Editing an antibody Fv against the bacterial RNA chaperone Hfq

Target, Hfq: MSNERSLKVQDGYLNFLRRERIPVAVHFLTGMQLRGIVRGFDTYTFVLELEGTNKQVLIFKHSVLYIDPMRPVGDVVGKLMEETQQQEQARQAQQKQQQKQKRPQPKAEPARAE

Starting Fv: VH: QVQLQESGPGLVKPSETLSLTCTVSGFSAGNANVHWVRQAPGKGLEWLGVIYLLGITNYNTPFTSRLTISVDTSKNQFSLKLSSVTAADTAVYYCARDRNLAFDHWGQGTLVTVSS VL: EIVLTQSPDFQSVTPKEKVTITCRASQSVYKYLHWYQQKPDQSPKLLIKHATTLQSGIPSRFSGSGSGTDFTLTINSLEAEDAATYYCQQMYRQPYTFGQGTKLEIK

The predicted pose of the binder on its target:
Amino acid sequence: MSNERSLKVQDGYLNFLRRERIPVAVHFLTGMQLRGIVRGFDTYTFVLELEGTNKQVLIFKHSVLYIDPMRPVGDVVGKLMEETQQQEQARQAQQKQQQKQKRPQPKAEPARAE
Amino acid sequence: QVQLQESGPGLVKPSETLSLTCTVSGFSAGNANVHWVRQAPGKGLEWLGVIYLLGITNYNTPFTSRLTISVDTSKNQFSLKLSSVTAADTAVYYCARDRNLAFDHWGQGTLVTVSS
Amino acid sequence: EIVLTQSPDFQSVTPKEKVTITCRASQSVYKYLHWYQQKPDQSPKLLIKHATTLQSGIPSRFSGSGSGTDFTLTINSLEAEDAATYYCQQMYRQPYTFGQGTKLEIK
């Protein structure tokens, strides 16, 4: 397992909040807070749709101290770890199956002209 | 010493605009969410709306067409304007600071009476 | 809109007795339920935030319990200065709403 996949906790957590539409309180380094739904994110930013409005605010992650889900979310990190393991196992199984299909048999050779 | 204090005219005529100011100290107006709440005489509390960073607002549904909340960070002041008032808008008006999803400090309130 | 219903509306209580006030939400507000005390001619004062957290400077005879839809404010040994109106408030979802209030008087 590469460290990149097992250490993408930020992306996975934000995607969980976005996907499940979990209401969050975003706490800024200044002590200010905003409330809403995560609508999307990239490496440096995320978009918060403000509570009770259609307004979307682009937030730069470096200004945030922490994000507090406003309802119980369970073991998000544990779920992310299980999903990562399942995806890696599925990829390895697919790779093994593709290697079997690529190892031609004397009687089962598909056309090579291509 | 966090303090909020409402001020404005105590009497407003029907159909005119109610205009109030909330002056704050002990924190910067630019770094806080401030809410407005009112209480009709002998009645309960009613949330009017909130102002967030950079002047982003959200208003309680009955007030969306009449209410304007604003901030002047250089004066450490919040303002409320409620247009087209009637006797039903007679109330004590409060500003309150939202910290960690609760109103931890309230102004003393100012009574506004709407009467001919 | 989330409706908060308090019970009772009014209670006359002897000093030193235990008082229980309930607040029921029309849908879950999780822990985002607060209790305020309002004495005559004063602004509300935050007693309990997030259902159970007693605020600094509030006497320990006050406590809060509950989560979800059913919440309770308890005053374990009523003092004369506790005569006031008590409000619950939810801040889970805008518009934020208050209960109708519970007025406590001293016998």
């Amino acid at each position: 397992m590469s460290n990149e996949r097992s250490l993408k906790v930020q992306d996975g957590y934000l995607n969980f909040l976005r996907r499940e539409r979990i209401p969050v309180a975003v706490h800024f380094l200044t002590g200010m807070q905003l409330r809403g739904i995560v609508r999307g994110f990239d490496t440096y930013t995320f978009v918060l749709e403000l509570e009770g409005t259609n307004k979307q605010v682009l937030i730069f992650k470096h200004s945030v101290l922490y994000i507090d889900p406003m309802r119980p979310v369970g073991d998000v990190v544990g779920k992310l770890m299980e999903e990562t393991q399942q995806q890696e196992q599925a990829r390895q199984a697919q790779q093994k199956q593709q290697q079997k299909q690529k190892r031609p048999q004397p009687k089962a050779e598909p056309a090579r002209a291509e | 010493q966090v303090q909020l204090q409402e001020s404005g005219p105590g009497l407003v005529k029907p159909s005119e605009t109610l205009s109030l100011t909330c002056t704050v100290s002990g924190f910067s107006a630019g770094n806080a969410n401030v809410h407005w709440v009112r209480q009709a005489p002998g009645k309960g509390l009613e949330w009017l709306g909130v102002i967030y960073l950079l002047g982003i607002t959200n208003y309680n549904t009955p007030f969306t067409s009449r209410l304007t909340i604003s901030v002047d960070t250089s004066k450490n002041q919040f303002s409320l304007k409620l247009s087209s008032v009637t006797a039903a808008d007679t109330a004590v008006y409060y500003c309150a600071r939202d910290r960690n999803l609760a109103f931890d400090h309230w102004g003393q309130g100012t009574l506004v009476t709407v009467s001919s | 809109e989330i409706v908060l219903t308090q019970s009772p509306d009014f209670q006359s209580v002897t000093p030193k007795e235990k008082v229980t006030i309930t607040c029921r939400a029309s849908q879950s507000v999780y822990k985002y339920l607060h209790w305020y005390q309002q004495k005559p001619d004063q602004s509300p004062k935050l007693l309990i935030k997030h259902a159970t957290t007693l605020q600094s400077g509030i006497p320990s005879r006050f406590s809060g319990s509950g989560s979800g839809t059913d919440f309770t404010l308890t005053i374990n040994s009523l003092e004369a200065e506790d005569a006031a109106t008590y409000y619950c408030q939810q801040m889970y979802r805008q518009p934020y709403t208050f209960g109708q209030g519970t007025k406590l008087e001293i016998k």

Binder residues carry the prefix H: or L: for the heavy or light chain, and unprefixed residues belong to Hfq. Numbering is sequential along each chain and follows no antibody scheme. All structures and outcomes here are computed, and none is measured by experiment.

The site is a surface of strands and adjoining loops. In the starting design, the heavy chain covers the strand from M32 to R35 and reaches the stretch from L50 to K55. The light chain meets R35, E51 and the loop from M70 to P72. Each variant is made from and compared with the working design, meaning the best so far, which at first is the starting Fv.

L:Y30K, in CDR-L1, greatly reduces predicted binding. The tyrosine lies against R71 and P72, whereas the lysine variant cannot be placed reliably on the target. Losing a ring that suits proline and bringing a positive charge near arginine are both plausible causes, though neither can be confirmed from so uncertain a model.

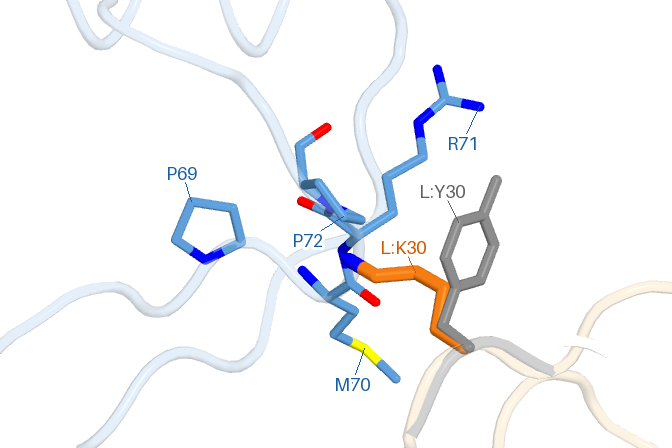
L:Y30K laid onto the earlier design's pose, with the old side chain in gray, the new one in orange and target residues P69, M70, R71 and P72 in blue. These views use one predicted model apiece and draw its polar contacts as dashes; the text counts only contacts that most of the models share.

H:R99K, in CDR-H3, leaves predicted binding essentially unchanged. Arginine only grazes Q33, and lysine brushes G31 and Q33 just as lightly. A swap that keeps the charge at the rim of the interface seems to matter little, and the working design keeps arginine.

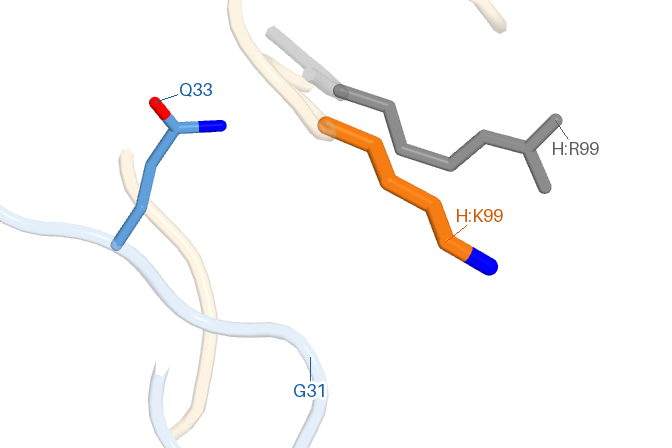
H:R99K beside target residues G31 and Q33.

H:I56V, in CDR-H2, comes out about level in the prediction. Valine rests against L50 and K55 as isoleucine does, and nearby H:N58 gains a hydrogen bond to the G52 backbone. The smaller branched hydrocarbon appears sufficient here, but it offers no clear advantage and is not carried forward.

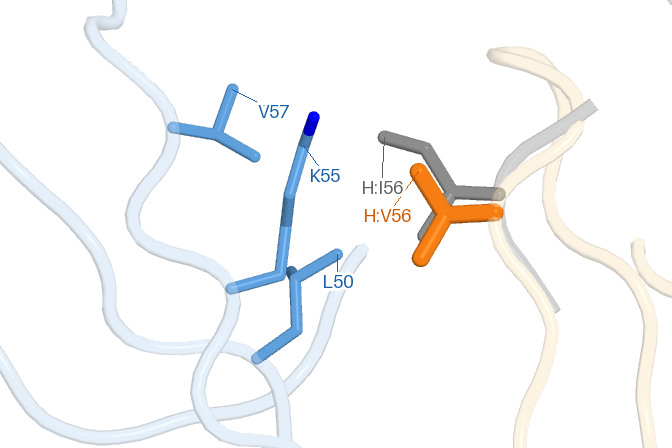
H:I56V with target residues L50, K55 and V57.

The variant H:N31F/L:Y32M, in CDR-H1 and CDR-L1, is a much poorer predicted binder. Beforehand, H:N31 skims T30 and M32 while L:Y32 sits against M70. Afterwards there is no trustworthy arrangement of the complex from which to read contacts. The added bulk on the heavy chain, the missing ring on the light chain or both could be responsible.

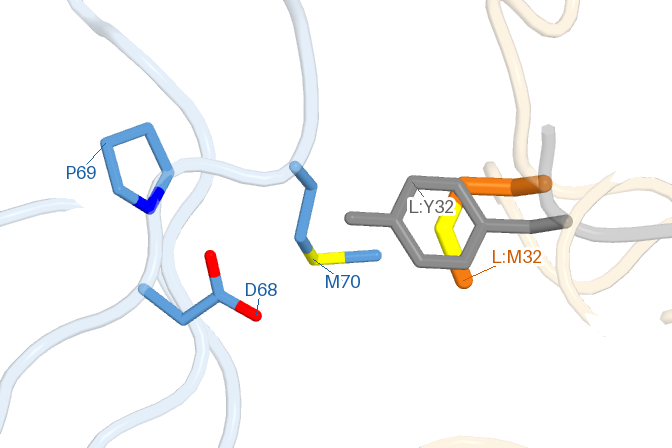
The L:Y32M edit near target residues D68, P69 and M70.

H:L53W, in CDR-H2, improves predicted binding. Leucine reaches only M32, but tryptophan spreads across F28, M32 and L34 and forms a hydrogen bond to the Q33 backbone. The indole probably suits this spot because it combines a broad nonpolar face with an NH donor. Around it, H:N31 settles against M32, H:L54 meets L34 and H:Y52 gains a hydrogen bond to the E51 backbone. This variant becomes the working design.

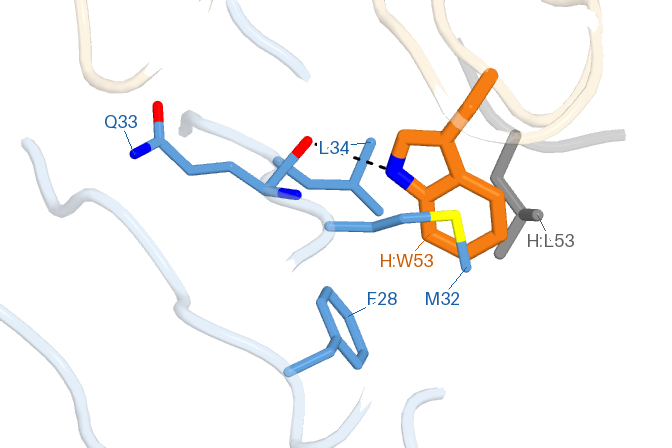
H:L53W with target residues F28, M32, Q33 and L34.

H:G30F, in CDR-H1, is predicted to destabilize the complex severely. Like glycine, phenylalanine makes only glancing contact with M32. Although L:Y32 gains a hydrogen bond to the M70 backbone, H:Y52 loses its bond to the E51 backbone, H:N100 loses its bond to Q33 and H:L54 leaves V57. The ring may disturb the seating of the heavy-chain loops while covering little target surface itself.

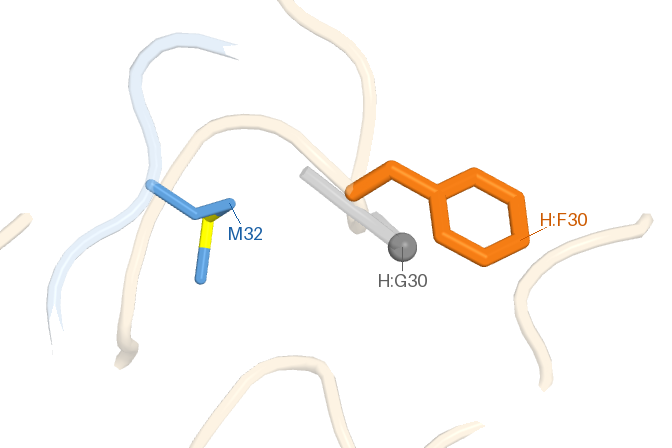
H:G30F near target residue M32, with the old binder laid onto the new pose.

H:D98Q/H:N100D, both in CDR-H3, comes out far behind in the prediction. H:D98 forms a salt bridge with R35, whereas the neutral glutamine finds no lasting partner. H:N100 hydrogen-bonds to Q33, which the aspartate hardly reaches. New bonds to R35 from the backbones of L:M91 and L:Y92 apparently do not compensate. The position of the negative charge seems to matter, although the two edits cannot be separated.

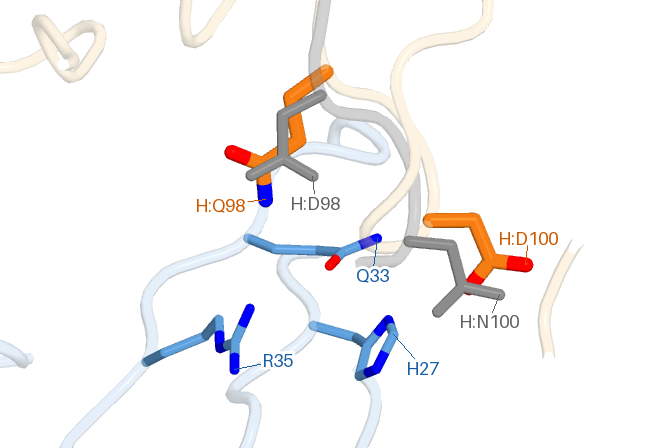
H:D98Q/H:N100D with target residues H27, Q33 and R35.

With H:I56T, predicted binding is reduced. Threonine keeps the contacts with L50 and K55 and adds T53, so lost contact is not the explanation. Valine, of nearly the same shape, is tolerated in the starting design. That comparison suggests a cost for placing a hydroxyl against leucine and the hydrocarbon stem of lysine.

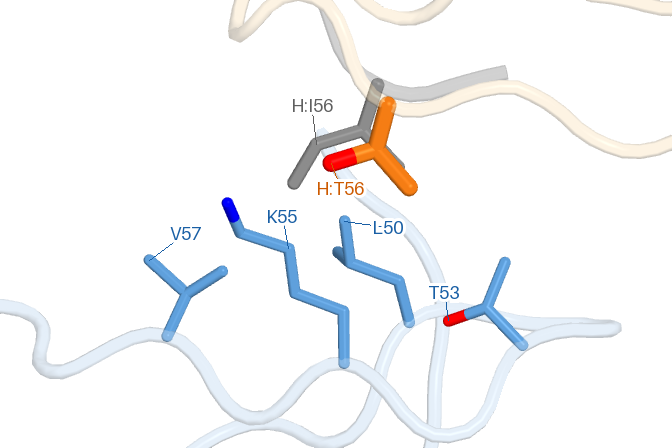
H:I56T among target residues L50, T53, K55 and V57.

H:L101M/L:Q94F, in CDR-H3 and CDR-L3, is predicted to bind worse. Methionine lies against R35 and M70 just as leucine does. Phenylalanine touches E51 and G52 but lacks the hydrogen bond that the L:Q94 backbone makes to E51. Elsewhere H:Y52 gains contact with L50, while H:L54 parts from V57 and H:N100 loses its bond to Q33. The lost polar contacts may explain the result, but neither edit can be singled out.

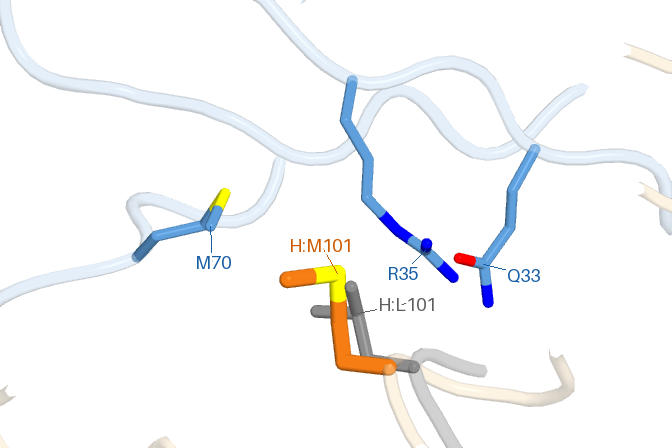
The H:L101M edit with target residues Q33, R35 and M70.

L:Y32V gives a far poorer predicted binder. The tyrosine ring rests on M70, which the short valine scarcely reaches, and H:L54 also loses contact with L34. Aromatic rings pair well with the polarizable side chain of methionine, and this single edit suggests that the position needs such a surface and the reach to present it.

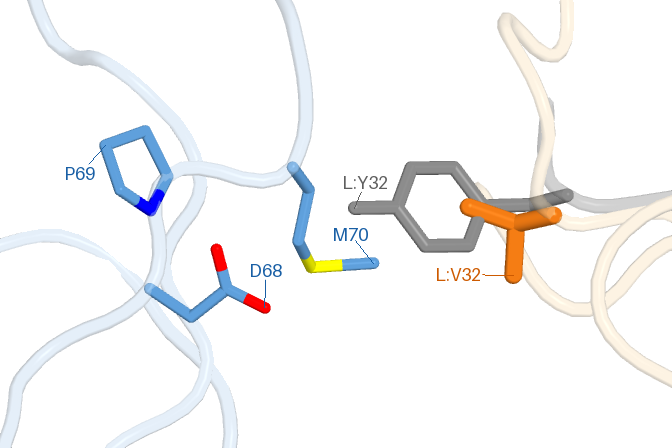
L:Y32V beside target residues D68, P69 and M70.

For H:Y52H/H:D98Y, in CDR-H2 and CDR-H3, predicted binding is sharply reduced. Histidine retains only a trace of the contact between H:Y52 and L34 and loses the bond to the E51 backbone. At H:98, the salt bridge with R35 becomes a hydrogen bond from a neutral side chain. H:L101 and L:Y92 both come away from M70, although L:Y32 gains a bond to its backbone and the L:M91 backbone gains one to R35. Either edit could account for the drop.

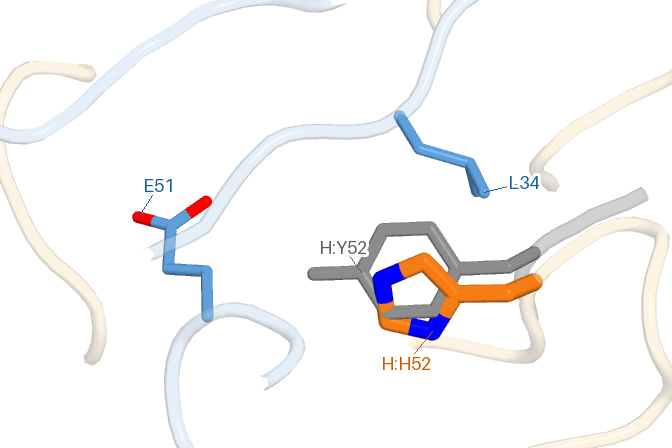
The H:Y52H edit with target residues L34 and E51.

H:Y52R is predicted to bind much worse. Arginine preserves the L34 contact and the bond to the E51 backbone, and it also reaches L50, so its own contacts do not explain the outcome. In CDR-H3, H:N100 loses its bond to Q33 and H:L101 trades M70 for Q33. One possibility is that a flexible, charged side chain is costly to bury where a neutral ring otherwise sits.

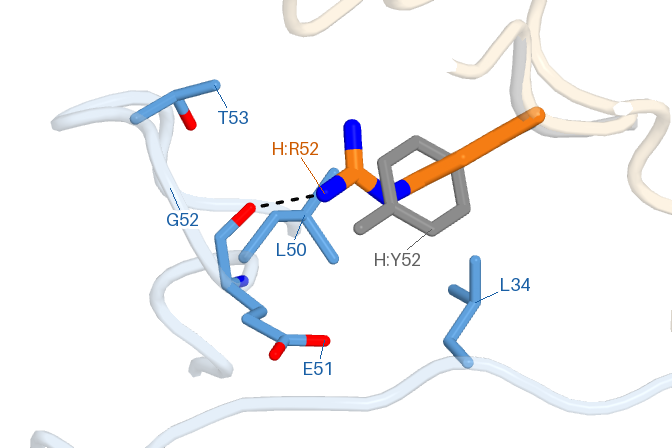
H:Y52R with target residues L34, L50, E51, G52 and T53.

H:R99Q/L:Y30M falls far behind the working design in the prediction. Neither arginine nor glutamine at H:99 holds a persistent contact, and methionine meets R71 and P72 as tyrosine does. The contacts therefore leave the loss unexplained. Together with L:Y30K, the result hints that the ring matters against this loop, though an effect of removing the H:99 charge cannot be excluded.

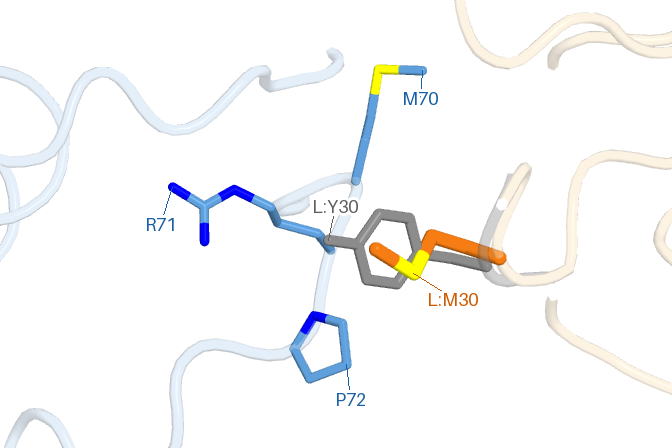
The L:Y30M edit beside target residues M70, R71 and P72.

H:N31M/H:L101F, in CDR-H1 and CDR-H3, comes out ahead in the prediction. Methionine keeps the contact with M32 and gives it a nonpolar partner. Phenylalanine stays against R35 and exchanges M70 for A25, while the neighbouring H:N100 backbone gains a hydrogen bond to Q33. A closer hydrophobic match at M32 and an aromatic face beside arginine could each help, and their shares are unknown. Both edits enter the working design.

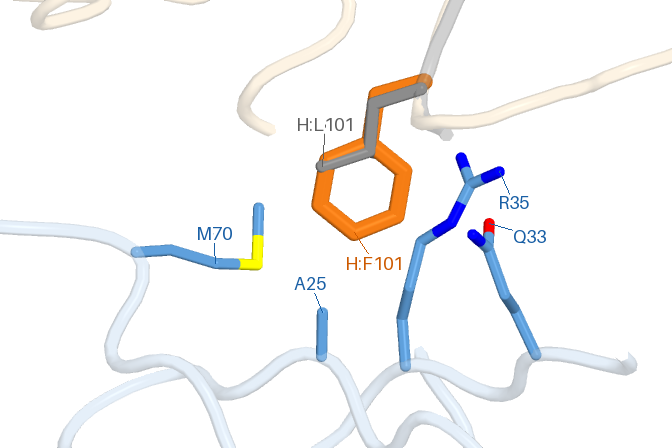
The H:L101F edit with target residues A25, Q33, R35 and M70.

H:W53M/H:T57Y, both in CDR-H2, is predicted to destabilize the complex greatly. Methionine still spans F28, M32 and L34 but cannot donate the hydrogen bond to the Q33 backbone. Either residue at H:57 merely brushes T53. Meanwhile H:M31 slides from M32 to T30, H:Y52 loses its bond to the E51 backbone and H:L54 leaves V57. This fits the idea that tryptophan supplies more than hydrophobic cover, although the tyrosine may share the blame.

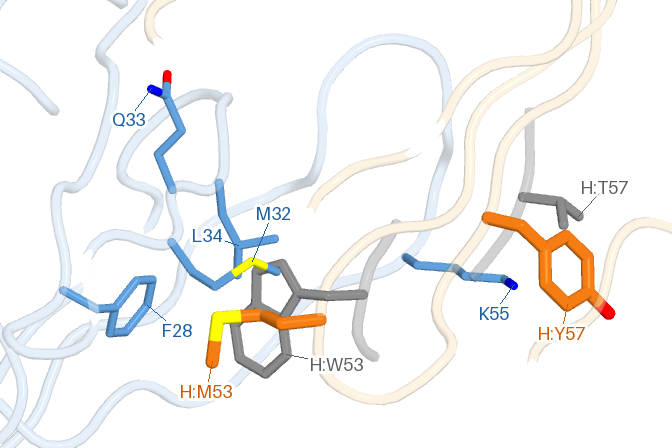
H:W53M/H:T57Y with target residues F28, M32, Q33, L34 and K55.

L:Q94K, in CDR-L3, strongly reduces predicted binding. Lysine stays against E51, keeps the bond from its own backbone and adds one to the E51 backbone, but it forms no salt bridge. On the heavy chain, H:Y52 loses its bond to that same backbone and H:L54 loses V57. The lysine may be upsetting an arrangement shared by both chains without gaining a charge pair in return.

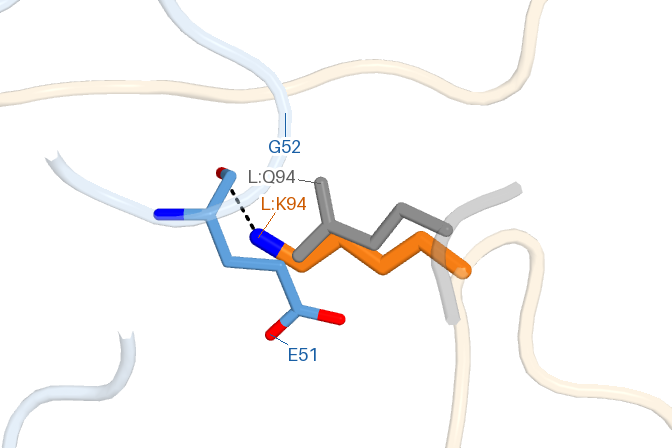
L:Q94K next to target residues E51 and G52.

L:Y32W, in CDR-L1, is predicted to stabilize the complex. Tryptophan maintains the tyrosine's contact with M70 and adds a hydrogen bond to its backbone. Set beside the valine result, this suggests that a large ring with a hydrogen-bond donor suits the loop, engaging side chain and main chain together. The edit joins the working design.

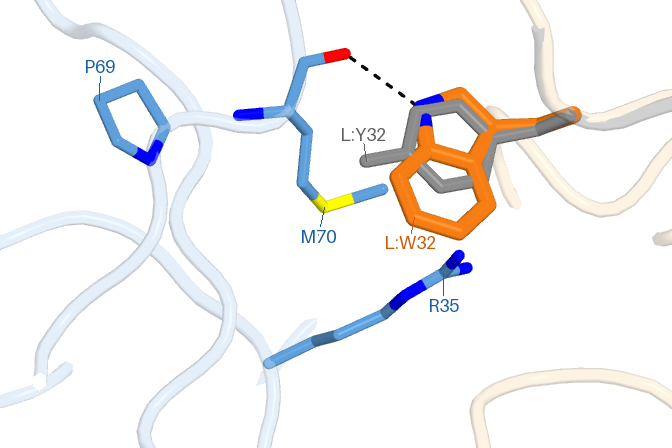
L:Y32W with target residues R35, P69 and M70.

H:F101E, in CDR-H3, makes a poorer predicted binder. In the working design, phenylalanine covers A25, Q33 and R35. Glutamate instead contacts and hydrogen-bonds to H27, without pairing with R35. H:R99 gains a bond to the T30 backbone and L:W32 meets R35, but H:N100 loses its backbone and side-chain bonds to Q33. The new contacts seem not to repay the loss of the ring and those neighbouring bonds, so phenylalanine stays.

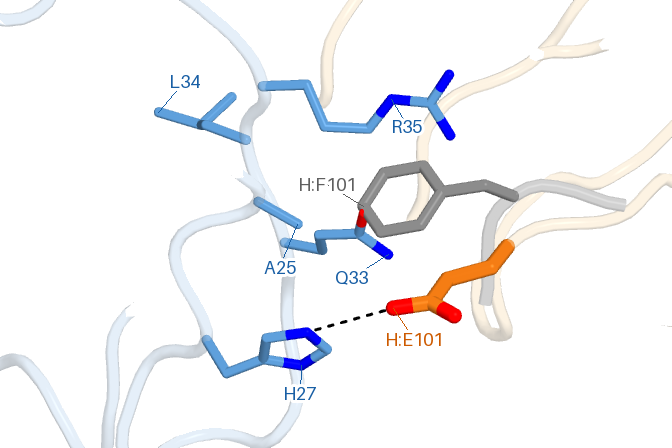
H:F101E among target residues A25, H27, Q33, L34 and R35.

The best design overall is H:N31M/H:L53W/H:L101F/L:Y32W. It is a far better predicted binder than the starting Fv, and its interface is modelled with confidence.

Final Fv: VH: QVQLQESGPGLVKPSETLSLTCTVSGFSAGMANVHWVRQAPGKGLEWLGVIYWLGITNYNTPFTSRLTISVDTSKNQFSLKLSSVTAADTAVYYCARDRNFAFDHWGQGTLVTVSS VL: EIVLTQSPDFQSVTPKEKVTITCRASQSVYKWLHWYQQKPDQSPKLLIKHATTLQSGIPSRFSGSGSGTDFTLTINSLEAEDAATYYCQQMYRQPYTFGQGTKLEIK

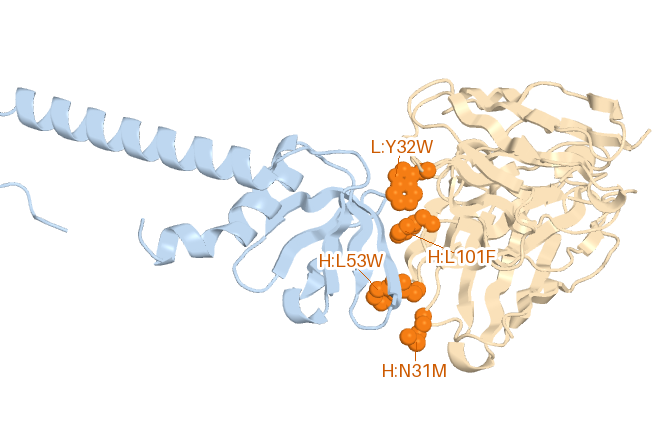
The whole final complex, with Hfq in pale blue, the Fv in pale orange and the side chains that differ from the start as orange spheres.

Against this face of Hfq, the predictions favor aromatic side chains that cover nonpolar residues while hydrogen-bonding to nearby target backbone. H:W53 does this over F28, M32 and L34 with a bond to Q33, L:W32 does it at M70, and H:Y52 links L34 with E51. Tyrosine is also preferred at L:30, against R71 and P72. H:F101, over A25, Q33 and R35, and H:M31, against M32, are favored as a pair. At H:56, a branched hydrocarbon suits L50 and K55, with isoleucine and valine about equal.

The better predicted binders also keep a polar network. H:D98 forms a salt bridge with R35, H:N33 and H:N100 bond to Q33, the L:Q94 backbone bonds to E51, and L:Y96 bonds to both R35 and E51.

The predictions disfavor replacing interface rings with small or charged side chains, adding bulk at H:G30, putting a hydroxyl at H:56 and placing lysine at L:94, even with a glutamate close by. An extra local contact is not enough, since several variants gain one and still fall behind. The favored edits add contact while leaving the surrounding hydrogen bonds in place.